# A minibinder at the tyrosines of a Mor domain protein

A helical tyrosine, with binder side chains gathered around its ring, marked the site on the target, a Mor transcription activator domain-containing protein from Bacillales. All structures and outcomes described here came from prediction, and none from experiment.

Target: MERERYIRQKWGTEPLIEIADALQIELAELLELAFVYELYEQETPSLRRRWDPQEEAFLQKYSDRLSIKEASHLLYRSHYATYQRVRYLGLDEMVKRK

Starting binder, 80 residues: MSRLQRIIKAINKLKDKGFDIVMEGLSWIAENKGNDSPEVRAKKRLIRRIIKRHMKLDGILDDLAAIARAKLAAEQAANQ

Co-folded model of the target and the binder:
């Protein structure tokens, strides 16, 4: 609950790595919590950066439960950057999902 | 809602619409895979140009949204 309140408060205004560092958790765990808290509906900034293996594992794990737009919100990435990586990973279910 | 928040919301709406247009174009190209008629080839080329333009615009919109978000953060800090 205290952790959930912090994530909801900082979501969209602080970068993912800053939130993860503040909570002393891995990026993968933060993404799991953000999914559980249904933060994929909230628009987030697009921050250019290299792809982290934890982000790619997240896309693979949730490919049947997230659209490209929802995943892009959770990852703080543009719809296009997310689409391109999803295609690279062969995650066709996400491409078809609205 | 503040003026900056309205600007950010408008930018996000434009980005969403642009992505929908791009996805529709990509879907059309995929549905016509293997069709090499001159008319279909010409349409594929046009759609690819439109997609490229929308992707460039999306990058510009990201830059504008970053500026607007920075200004909004500064205004909120000044009101503390």
């Amino acid at each position: 609950m205290e952790r959930e309140r912090y994530i909801r408060q900082k979501w969209g205004t602080e970068p993912l790595i800053e939130i993860a560092d503040a909570l002393q958790i891995e990026l993968a765990e933060l993404l799991e919590l953000a999914f559980v808290y249904e933060l994929y509906e909230q628009e987030t900034p697009s921050l250019r950066r290299r792809w982290d293996p934890q982000e790619e594992a997240f896309l693979q794990k949730y490919s049947d439960r997230l659209s490209i737009k929802e995943a892009s919100h959770l990852l703080y990435r543009s719809h296009y950057a997310t689409y391109q990586r999803v295609r690279y990973l062969g995650l066709d279910e996400m491409v078809k999902r609205k | 809602m503040s003026r900056l928040q309205r600007i950010i919301k408008a930018i996000n709406k434009l980005k969403d619409k642009g992505f929908d247009i791009v996805m529709e174009g990509l879907s059309w190209i995929a549905e016509n895979k293997g069709n090499d008629s001159p008319e279909v080839r010409a349409k594929k080329r046009l759609i690819r140009r439109i997609i490229k333009r929308h992707m460039k615009l999306d990058g510009i919109l990201d830059d504008l949204a970053a500026i607007a978000r920075a200004k909004l953060a500064a205004e909120q800090a000044a009101n503390q």

That tyrosine was the target's Y80. The binder met it with G18, F19 and V22 from helix 1, and M55 and D58 from helix 2. Nearby, binder M23 and L26 covered target Y83. Each round mutated the binder and was compared with the parent, the best design up to that point.

## The surroundings of Y80

Round 1, L26F/H54Q/M55K, was predicted to bind far worse. In the parent, L26 rested on target Y83 and M55 on Y80, which H54 only grazed. The variant could not be placed reliably on the target, and no single mutation could be blamed.

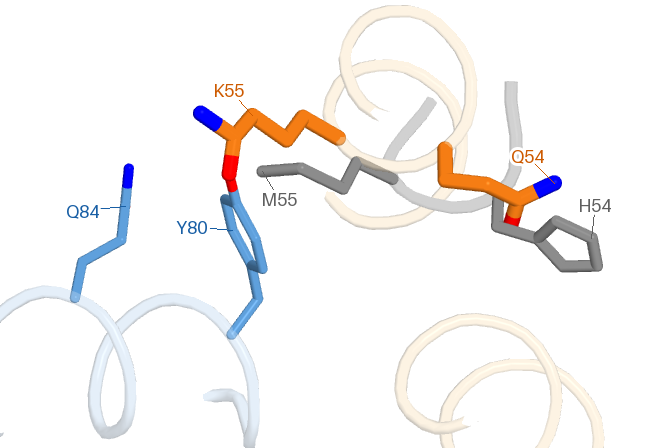
M55K and H54Q near target Y80 and Q84, with old side chains in gray, new ones in orange and target residues in blue. The close-ups each come from a single predicted structure, whose polar contacts are dashed; the discussion ignores those that don't recur across predictions.

In round 2, G18D/D20E/D58S sent computed binding sharply down. G18 had made a backbone hydrogen bond to target Y80, D58 had leaned on that ring, and D20 had formed a salt bridge with target K69. The docking became uncertain. Glutamate kept the charge at position 20, but adding a side chain at 18 may have crowded the tyrosine.

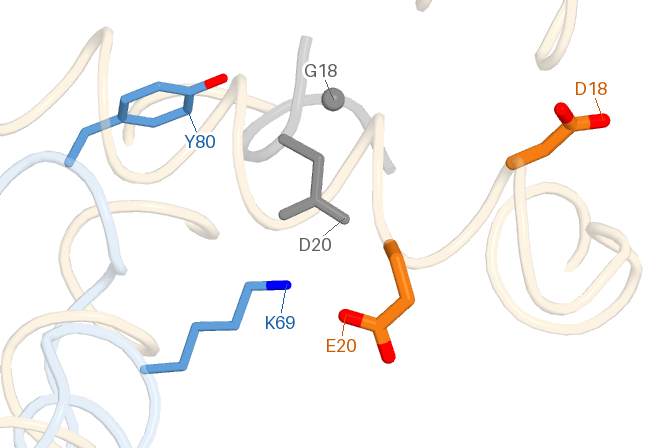
D20E and G18D with target K69 and Y80, the variant overlaid on the parent's pose.

Round 3 tried M55L alone, which was computed to be strongly unfavorable. Methionine's contact with target Y80 gave way to an unresolved binding mode. Leucine is also hydrophobic, but it is shorter and branched, so reach and shape probably mattered here.

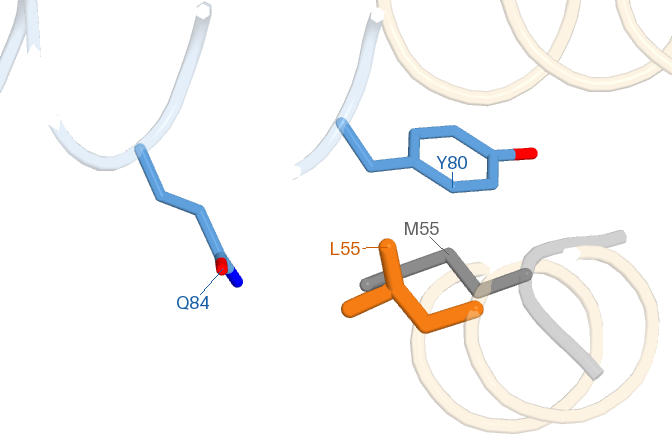
M55L beside target Y80 and Q84.

M55K, in round 4, came out far behind in the prediction, again with no dependable placement. Lysine is long and flexible like methionine, but it would bring a charge to the spot beside target Y80. This mutation alone could have accounted for round 1.

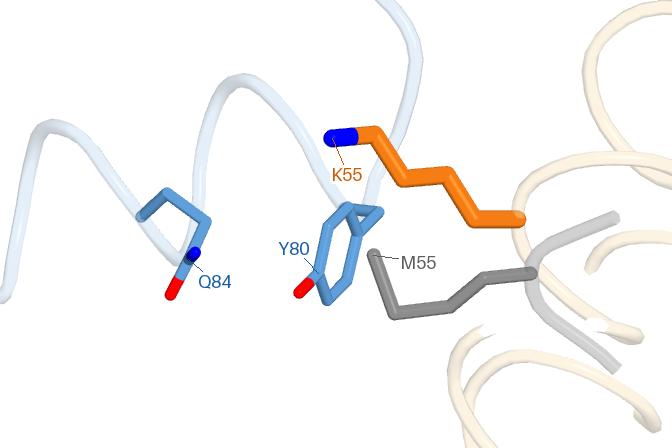
M55K next to target Y80 and Q84.

Round 5 combined K15S/V22Y/M55T and was predicted to be very harmful. K15 had brushed target S46 and H79, while V22 and M55 both lay against Y80. No clear arrangement emerged. A bulky ring at 22 or a short side chain at 55 could each have spoiled the fit.

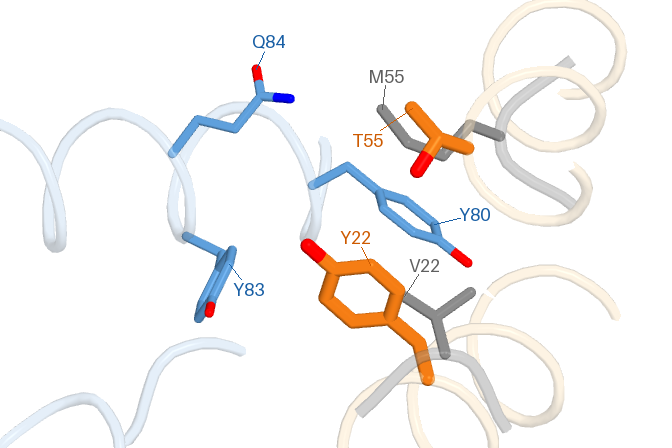
V22Y and M55T around target Y80, Y83 and Q84.

## Helix 1 and its neighbors on helix 2

With L14I in round 6, computed binding went up, and this variant became the parent. Neither leucine nor isoleucine kept steady contact with the target, so the contacts did not explain the gain. A change in the binder's own packing was one possibility.

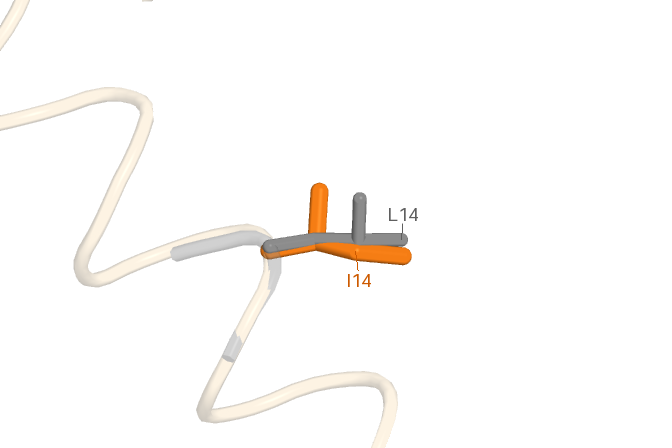
L14I, with no target residue near enough to draw.

Round 7 put M55K on the new parent and was predicted to bind much worse. Without methionine against target Y80, the binder again found no convincing position. I14 had not made the lysine tolerable.

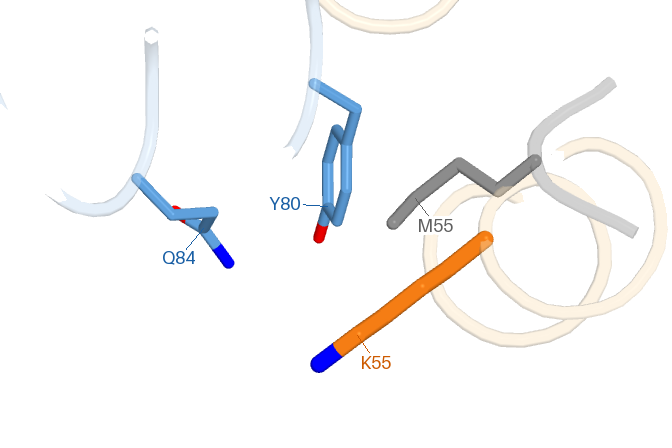
M55K with target Y80 and Q84.

In round 8, V22S/L26F/M55K was computed to be highly unfavorable. The binder shifted on the target. V22 and M55 had touched target Y80, and L26 had touched Y83, but none of their replacements held a lasting contact. Target K69 also lost its packing with binder D16 and F19 and its salt bridge with D20. Given its effect alone, M55K was a likely contributor.

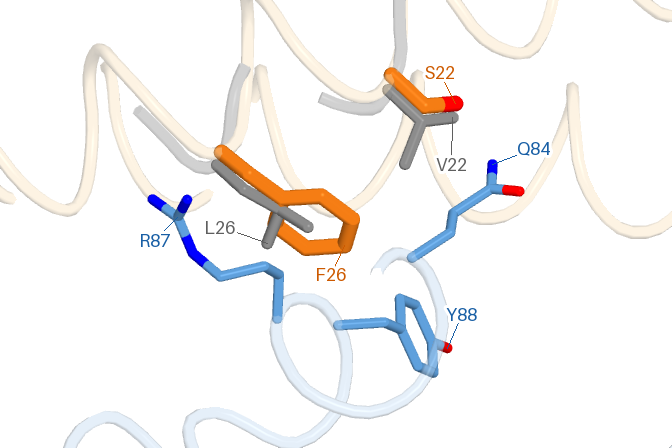
L26F and V22S near target Q84, R87 and Y88, the old binder overlaid on the new pose.

## The target's loops and polar rim

Round 9, M55R/D58W/R69W, fell far behind in the prediction. It replaced M55 and D58 at target Y80, along with R69, which had lain against P45 in a target loop. The resulting complex was poorly defined. Either the charge at 55 or the bulk of the tryptophans may have been responsible.

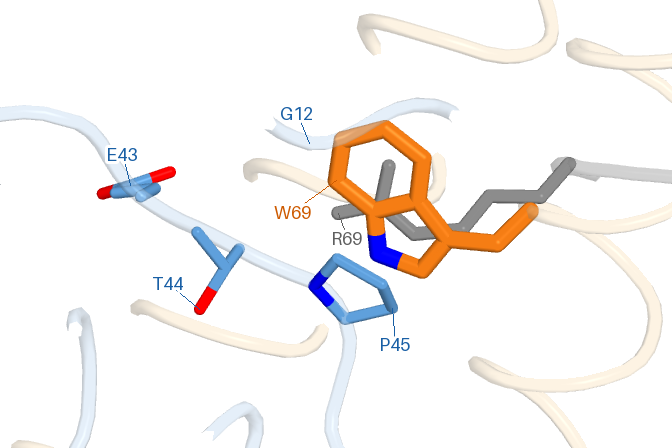
R69W beside target G12, E43, T44 and P45.

Computed binding dropped steeply in round 10 with N12V/D16Q/R69E. In the parent, N12 hydrogen-bonded to target E43, D16 paired with K69 and hydrogen-bonded to H79, and R69 rested on P45. Valine has no side-chain hydrogen-bonding group, glutamine cannot form a salt bridge, and glutamate reversed the charge at 69. With no trustworthy pose, these effects could not be separated.

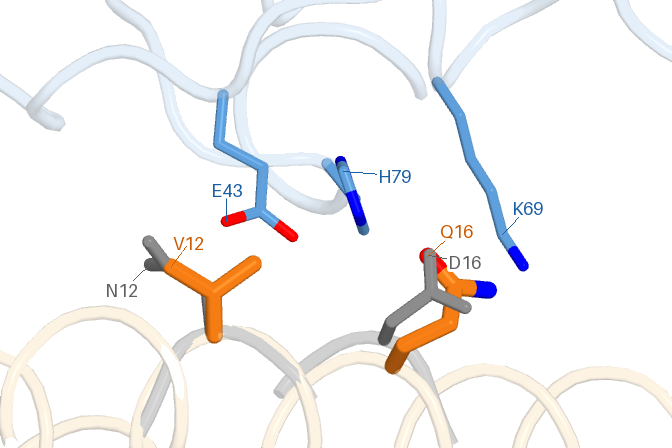
D16Q and N12V with target E43, K69 and H79, the variant overlaid on the parent's pose.

## The face from H79 to Y83

F19H/D20V/M23F, in round 11, was predicted to be severely harmful. F19 had nestled among target I68, K69, H79, Y80 and Y83, flanked by the D20 salt bridge to K69 and by M23 on Y83. The variant's location was left in doubt. It had made the central ring more polar, removed a charge and added bulk all at once.

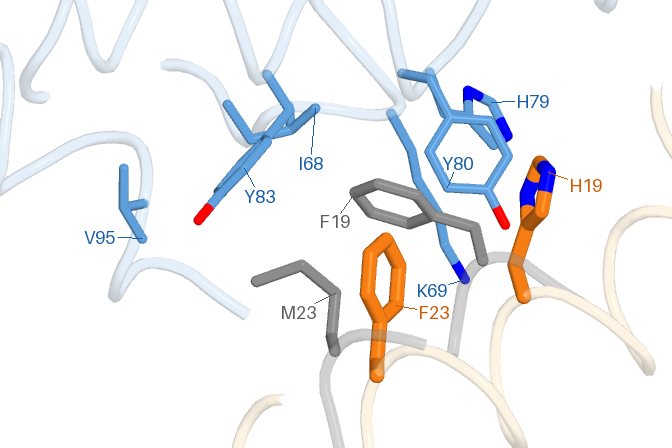
F19H and M23F among target I68, K69, H79, Y80, Y83 and V95, the variant overlaid on the parent's pose.

Round 12 made the single mutation K15T and was predicted to bind far worse. The lysine had only skimmed target S46, S78 and H79, yet the threonine variant had no reliable docking. Such light contacts did not explain so large a loss.

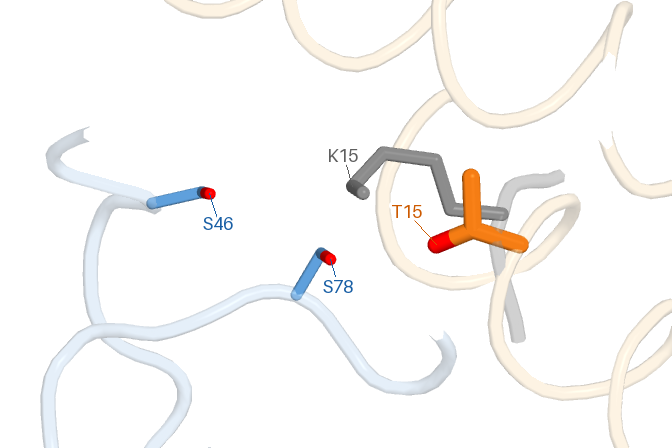
K15T near target S46 and S78.

In round 13, V22S/L26F/A65E was computed to be favorable and became the parent. S22 stayed against target Y80, as valine had, and added a hydrogen bond to it. F26 took over leucine's place on Y83, ring against ring. E65 lightly touched target T44 and P45, where alanine had made no steady contact. Elsewhere, binder R69 gained a hydrogen bond to the backbone of target G12, while N12 lost its hydrogen bond to E43 and D16 its salt bridge with K69.

The improved contacts at the tyrosines were a plausible cause, though no mutation was isolated. V22S/L26F had also appeared in round 8, with M55K in place of A65E, so a poor combination can contain mutations that work in other company.

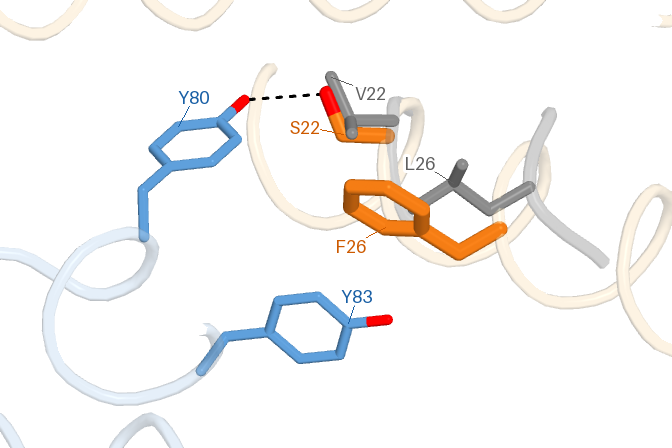
V22S and L26F against target Y80 and Y83.

Round 14 tested F19H alone, and computed binding went far down. Phenylalanine's fit among target I68, K69, H79, Y80 and Y83 was replaced by an uncertain placement. Histidine kept a ring, but a smaller, more polar one that probably suited this pocket poorly.

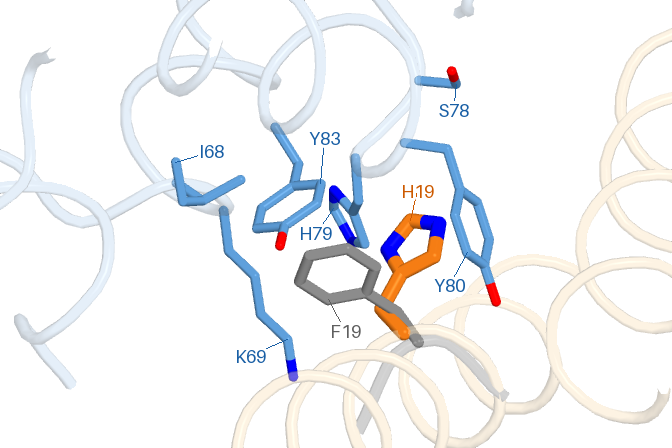
F19H among target I68, K69, S78, H79, Y80 and Y83, the variant overlaid on the parent's pose.

F19L came out far behind in the prediction for round 15. Leucine offered a nonpolar side chain to the same target pocket, yet gave no well-defined complex. Together with histidine, it suggested that the site needed a broad, flat, nonpolar surface.

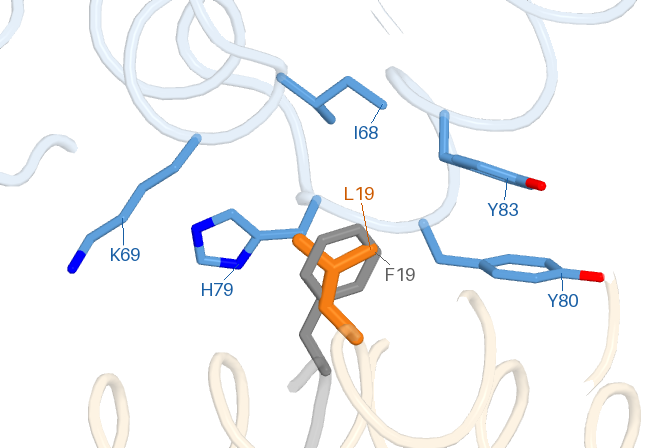
F19L among target I68, K69, H79, Y80 and Y83.

Round 16, K15A/F19M/M55Y, was computed to be deeply unfavorable. It removed K15 from beside target S46 and H79, F19 from its pocket and M55 from Y80, leaving the binding mode unsettled. Each position had already proved sensitive to a single mutation, so any of them could have contributed.

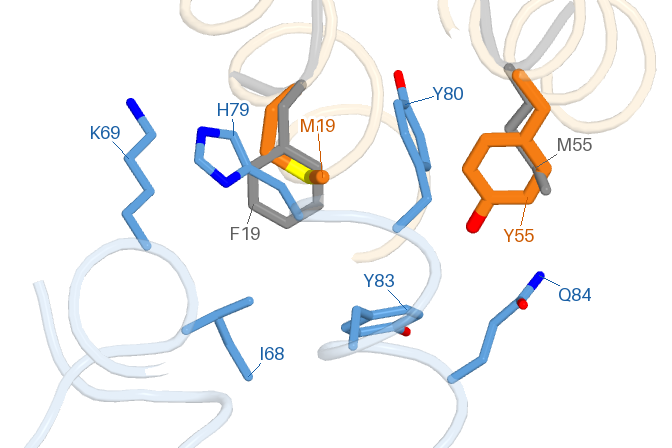
F19M and M55Y with target I68, K69, H79, Y80, Y83 and Q84, the variant overlaid on the parent's pose.

## The whole interface

The best design came from round 13 and carried L14I/V22S/L26F/A65E. It was predicted to bind far better than the starting binder, with a confidently modelled interface.

Final binder: MSRLQRIIKAINKIKDKGFDISMEGFSWIAENKGNDSPEVRAKKRLIRRIIKRHMKLDGILDDLEAIARAKLAAEQAANQ

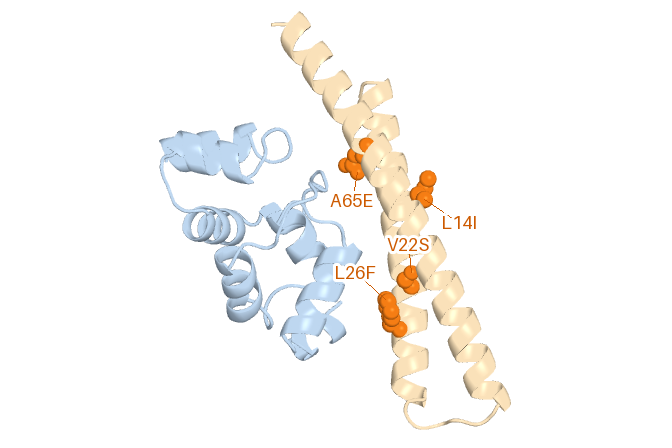
The final complex, with the target in pale blue, the binder in pale orange and side chains that differ from the start as orange spheres.

The predictions favored a binder built around the target's Y80 and Y83. Position 19 called for phenylalanine's large nonpolar ring, and position 55 for methionine's flexible, unbranched, uncharged chain. The best design also met Y80 with G18, D58 and a small hydrogen-bonding serine at 22, and covered Y83 with M23 and an aromatic F26.

At the rim, the favored design paired binder D20 with target K69, D16 with H79, D62 with S46, N12 with E43, and R69 with G12 and P45, though none of these pairs was tested alone. Binder I14 and K15 were preferred despite little or no target contact, and E65 came as part of a favorable combination.

The predictions argued most clearly against histidine or leucine at binder position 19, lysine or leucine at 55, and threonine at 15. On this target, even substitutions that looked conservative could cost the modelled fit.